An isoleucine in a loop of the target, the molybdopterin synthase sulfur carrier subunit from Chloroflexota, meets side chains from three helices of an 83-residue minibinder. All structures here are computer models, and all binding effects are predicted from them rather than measured.

Target: MPIVFIPNMLLPLSDGVKQVNVDAANLRQVIDGLDLIYPGIKSRLVEDGQIRSNLAVAIDGEVARLGLLEKVGEDSEVHFVPAIGGGAMPTGRGFLTV

Starting binder: ELSESEEAFIDFFESYYERQARRGNFYKFRNLLEQLLEQFEEEAPAPPLPRVLEELMRRLRKYDFRDMAFLRRLIERAARRIQ

Predicted complex (target, then binder):
Amino acid sequence: MPIVFIPNMLLPLSDGVKQVNVDAANLRQVIDGLDLIYPGIKSRLVEDGQIRSNLAVAIDGEVARLGLLEKVGEDSEVHFVPAIGGGAMPTGRGFLTV
Amino acid sequence: ELSESEEAFIDFFESYYERQARRGNFYKFRNLLEQLLEQFEEEAPAPPLPRVLEELMRRLRKYDFRDMAFLRRLIERAARRIQ
């Protein structure tokens, strides 16, 4: 089962749980599985059918370039990495939009 | 001063380093950090990466992080691109 790590700013949605196993074969199934366990978390990870622009996803230490179609292995580690800079997020406000 | 997103990025990589060190996978820390910094350096405007990386380096001292030359190279590269 993939191990999925919850980013710190979403820990209130998981009641402080930092990692969870999700039965999934790709990133879409990972996120759907997370949302079944923690309702509302998907809207913080996905926008318009894509990973939100304030995040990157790492699977086994590699950036997921295929987005939601990216495959995950049975023992894969999935991390959601907060992005910094860029025009999508104002300086000094952090992740004000979800 | 660090923004909330910069703090979150630093917190992530501190935790990621500690996790990979326990597993003997230090190359995953380096690879992921390099990949993401390369993406951020291509954004306009570029983020204040030297400051962010200096704070990360400071936090990693408590874990006996031994590849400070790697972080210094990244800091120097980021500083040149911001010029």

That isoleucine is I84. Binder helices 1 and 2 also cover target strands bearing E77, H79 and V81. Mutations always refer to the binder, and the starting design is the first running best.

## Mutant 1

What do S5A, F12R and R23H do in helix 1?

Result: Predicted affinity decreases sharply. Originally, binder F12 lies against target H79, V81 and P82, and binder R23 forms a salt bridge with target E77. The mutant cannot be placed reliably, so the cost of charging this largely nonpolar contact is only a possible explanation.

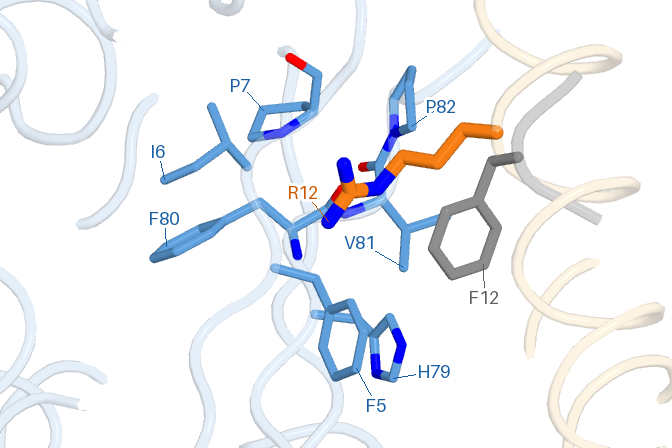
F12R overlaid on the earlier pose near target H79, V81 and P82, with the old side chain gray, the new orange and target residues blue. Dashes in these pictures mark polar contacts in a single prediction; the text counts only contacts that most of the models share.

## Mutant 2

How do A8M, L32T and V52Y fare together?

Result: The mutant is predicted to bind far worse. In helix 2, position 32 trades nonpolar contact with target A58 for a hydrogen bond to the target G61 backbone. Binder Y52 still meets target I84, but the pose shifts and binder P47 loses that residue, perhaps through crowding.

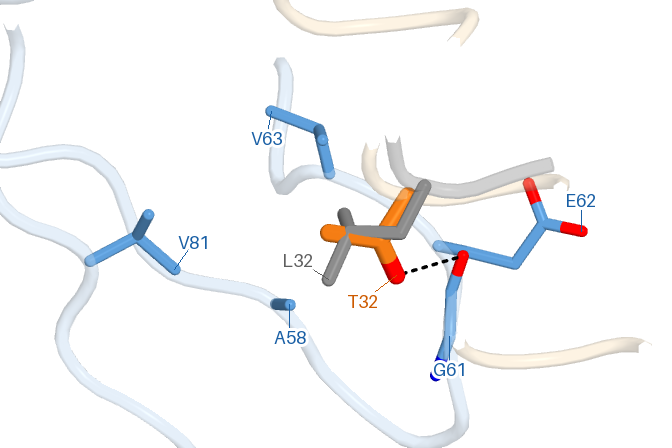
L32T beside target A58 and G61.

## Mutant 3

What follows from F12T and P47N?

Result: The pair greatly underperforms in silico. Threonine only grazes the surface phenylalanine covered, and loop position 47 lets go of target I84 and G85. Either loss of packing could be responsible.

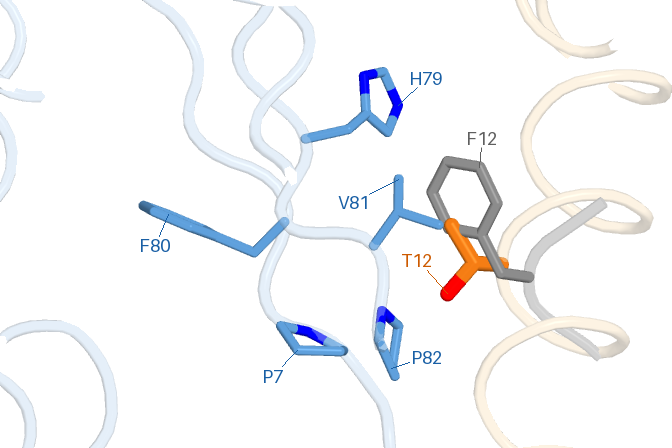
F12T near target H79, V81 and P82.

## Mutant 4

Do A8Q and F40A change the prediction?

Result: Predicted affinity stays about level, and the running best stands. Glutamine keeps the contact with target P82. Removing the helix 2 ring gives up target A83 and I84, a loss apparently tolerated here.

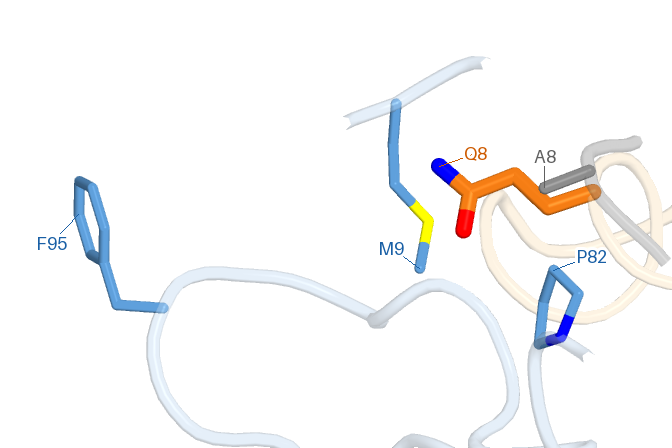
A8Q beside target P82.

## Mutant 5

What happens with A8M and L36V?

Result: The mutant performs similarly in silico and is not kept. Methionine adds contact with target M9, while the shorter valine in helix 2 only brushes target V63 and V81. The effects may be small or may cancel.

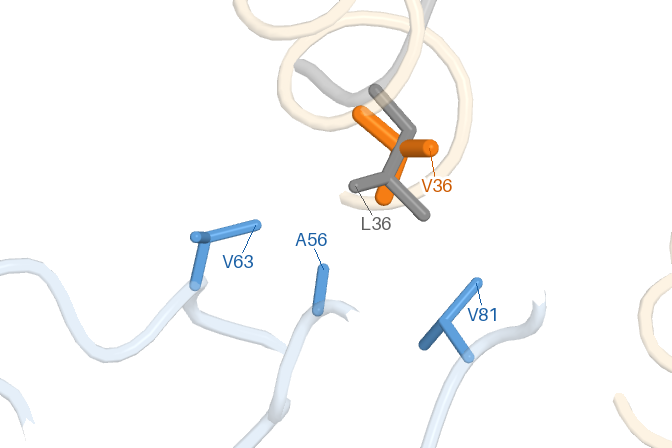
L36V facing target V63 and V81.

## Mutant 6

How do E4A, R23K and L36T compare?

Result: Predicted binding is essentially unchanged, so the start remains the running best. Lysine preserves the salt bridge to target E77, and position 4 stays off the interface. Threonine loosens contact with target V63 and V81, but binder F13 now reaches the latter, possibly compensating.

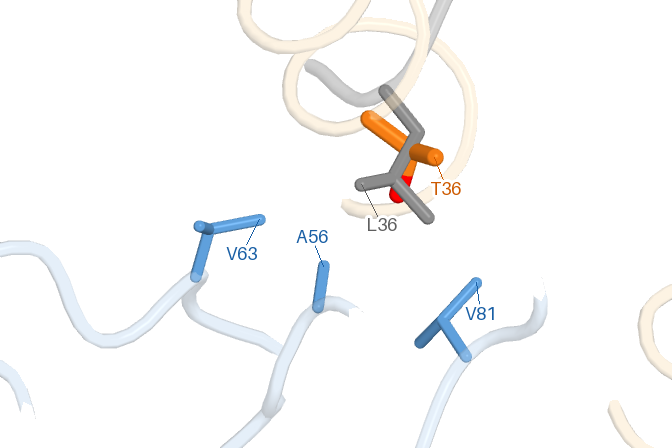
L36T near target V63 and V81.

## Mutant 7

What about E4Q, Y16L and R23K?

Result: Predicted affinity decreases steeply. Leucine scarcely reaches target H79, against which the helix 1 tyrosine rested, suggesting that the ring matters. Position 23 also loses its salt bridge to target E77, although binder K28 forms one instead.

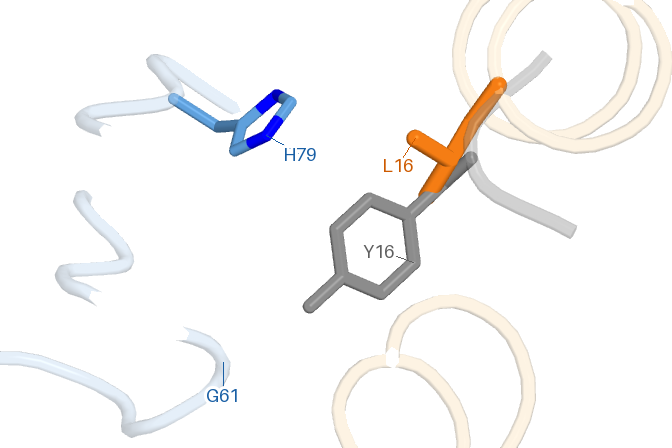
Y16L beside target H79.

## Mutant 8

Where do S3V and Y16R lead?

Result: This mutant is predicted to bind much worse, and its placement is uncertain. Loop position 3 had no stable contact to lose, so replacing the tyrosine against target H79 is the likelier cause.

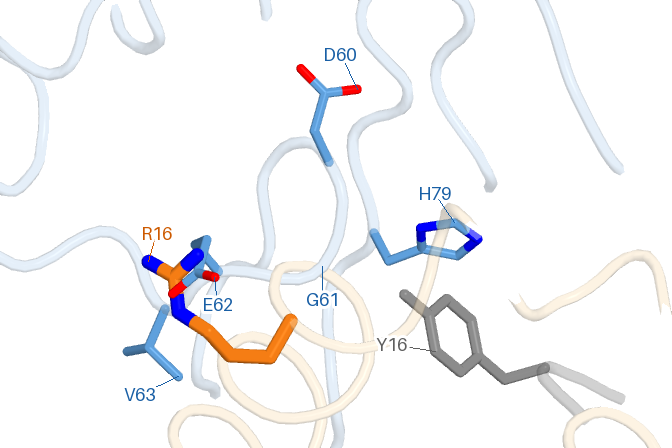
Y16R overlaid on the earlier pose near target D60, E62 and H79.

## Mutant 9

What is the effect of R19H and K28R?

Result: Predicted affinity increases, and this becomes the running best. In helix 1, histidine retains contact with target F5 and adds a hydrogen bond to target E77, as does binder Q20. In helix 2, where lysine only skimmed target D60, arginine lies along target D60 and G61 and forms salt bridges with target D60 and E77. Its broad, positively charged tip plausibly suits these two acids, though neither mutation is tested alone.

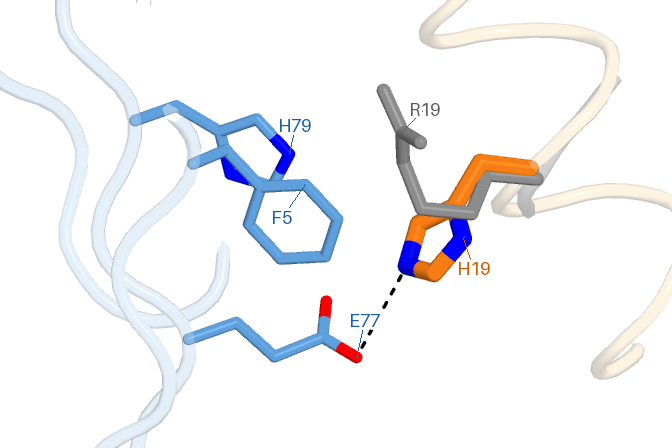
R19H with target F5 and E77.

## Mutant 10

How does the new running best respond to F13G, Q20D and R28Y?

Result: The mutant underperforms by a wide margin in silico. Tyrosine touches target D60 but forms neither of arginine's salt bridges. Aspartate loses the hydrogen bond to target E77 and may repel it. Glycine abandons target V81 and could destabilize helix 1.

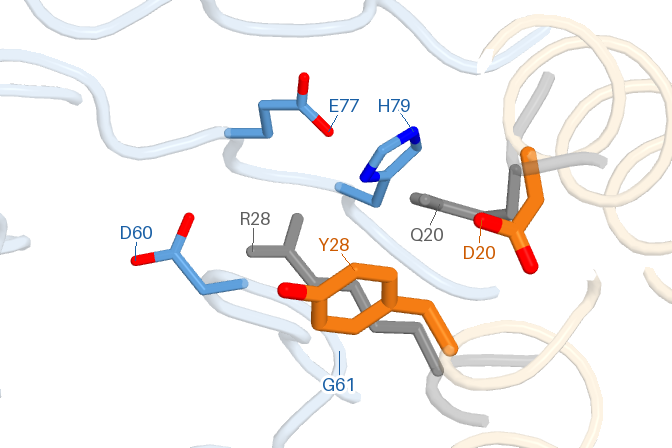
R28Y and Q20D near target D60 and E77.

## Mutant 11

What do F12L and Q35E bring?

Result: Predicted binding is far worse, and no dependable arrangement emerges. Binder Q35 in helix 2 had hydrogen bonded to target E62 and the target V63 backbone. Glutamate lacks its donor group and may repel the acid, but losing the ring at position 12 could also explain the drop.

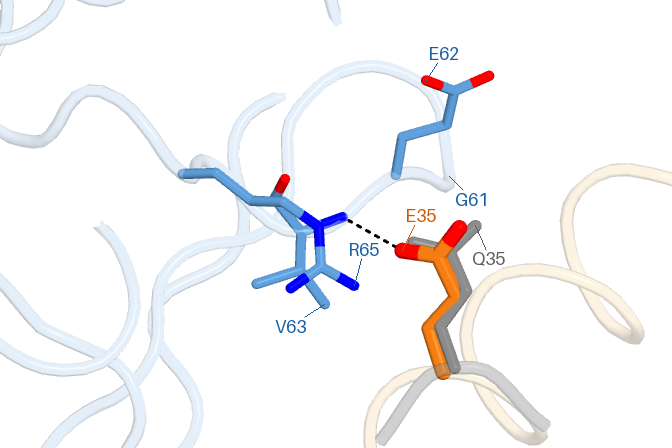
Q35E beside target E62 and V63.

## Mutant 12

Do F9L and V52Q make a difference?

Result: There is a large decrease in predicted affinity. Leucine maintains contact with target I84, but polar glutamine in helix 3 does not. Binder P47 also loses target I84, and binder F40 loses target A83, suggesting a looser fit around this loop.

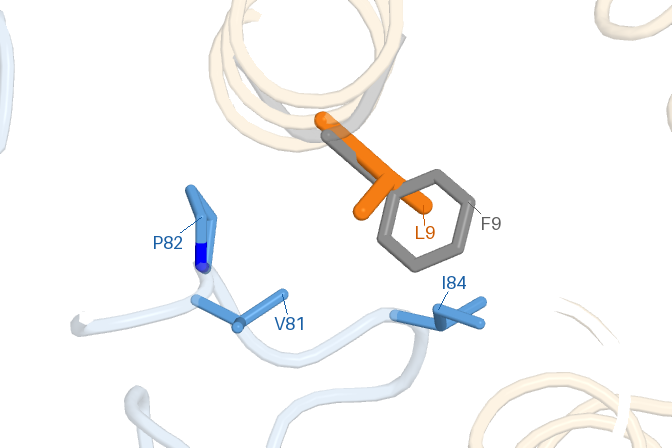
F9L near target V81 and I84.

## Mutant 13

What comes of S15E, E43A and A79E?

Result: The mutant outperforms the running best in silico and replaces it. None of these positions previously held a stable contact. Now binder E15 in helix 1 hydrogen bonds to target N8, and the loop alanine rests against target F95, whose nonpolar ring probably suits a methyl group better than a charge. Binder E79 in helix 4 stays off the interface, and the individual contributions are unresolved.

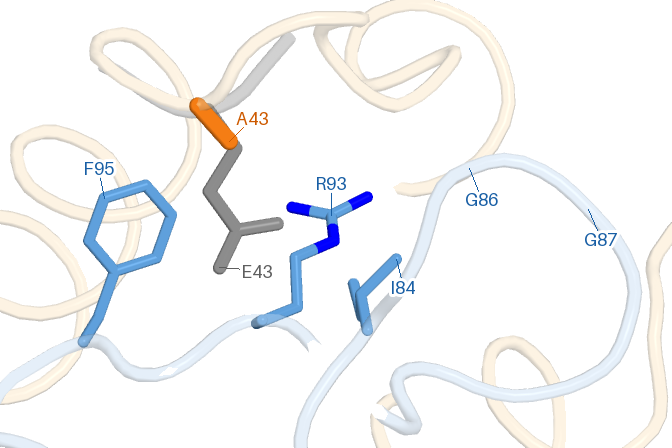
E43A near target F95.

## Mutant 14

How do A8Q and I75L perform?

Result: Predicted affinity holds roughly steady, and neither is carried forward. Position 8 again keeps its contact with target P82, while position 75 in helix 4 has no lasting contact before or after.

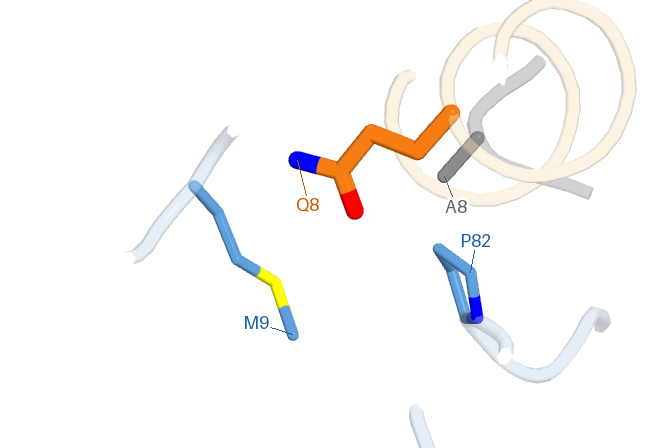
A8Q with target M9 and P82.

## Mutant 15

What changes with E6A, H19P and L36T?

Result: The mutant is predicted to bind worse. Proline loses target F5 and E77 and may distort helix 1. The pose moves, breaking the hydrogen bond from binder Q20 to target E77 and the salt bridge from binder R28 to target D60. Since mutant 6 tolerates L36T, proline is the stronger suspect.

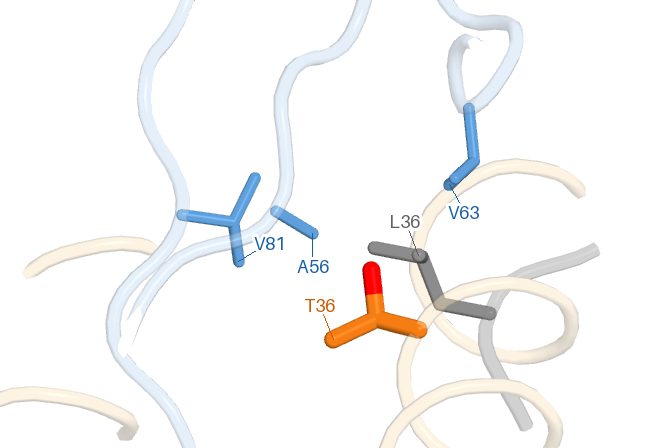
L36T facing target V63 and V81.

## Mutant 16

What do F13W, R28H and A43F produce?

Result: Predicted affinity decreases greatly. Tryptophan makes fuller contact with target V81, but the shorter, mostly neutral histidine loses both salt bridges, and phenylalanine loses target F95. The binder also shifts, drawing its F40 and P47 off target I84, so several losses may contribute.

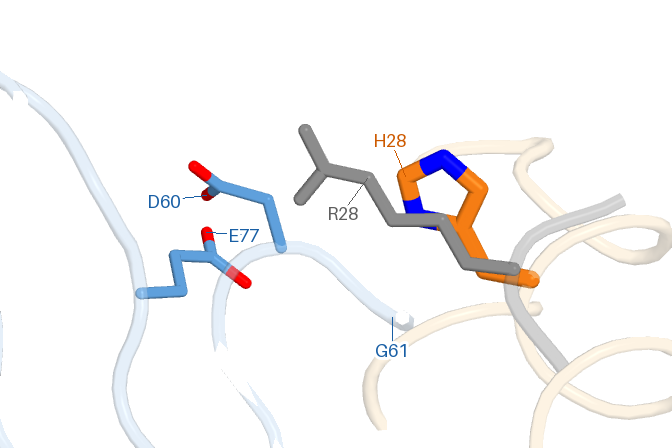
R28H near target D60 and E77.

## The overall best

Mutant 13 is the best design in silico, carrying S15E, R19H, K28R, E43A and A79E relative to the start. Its interface is modelled with confidence.

Final binder: ELSESEEAFIDFFEEYYEHQARRGNFYRFRNLLEQLLEQFEEAAPAPPLPRVLEELMRRLRKYDFRDMAFLRRLIERAERRIQ

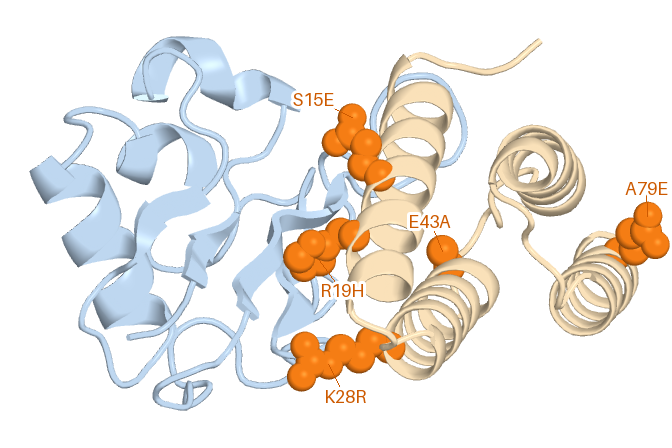
The final complex, with the target pale blue, the binder pale orange and side chains that differ from the start as orange spheres.

## What this target wants

The predictions favor aromatic rings at binder positions 12 and 16, covering the target's H79, V81 and P82 patch, and nonpolar binder residues F9, P47 and V52 around target I84. They also favor positive charges and hydrogen bond donors facing the target's acids: binder R28 spanning target D60 and E77, binder H19, Q20 and R23 meeting target E77, and binder Q35 beside target E62. Binder E15 and a small A43 appear to add useful contacts with target N8 and F95.

Binder positions 8, 36 and 40 seem more forgiving. The predictions argue against removing the rings at 12 and 16, placing acids at 20 or 35, putting bulky or polar side chains at 52, or introducing glycine or proline into helix 1. Because every mutant combines mutations, each of these preferences remains an inference.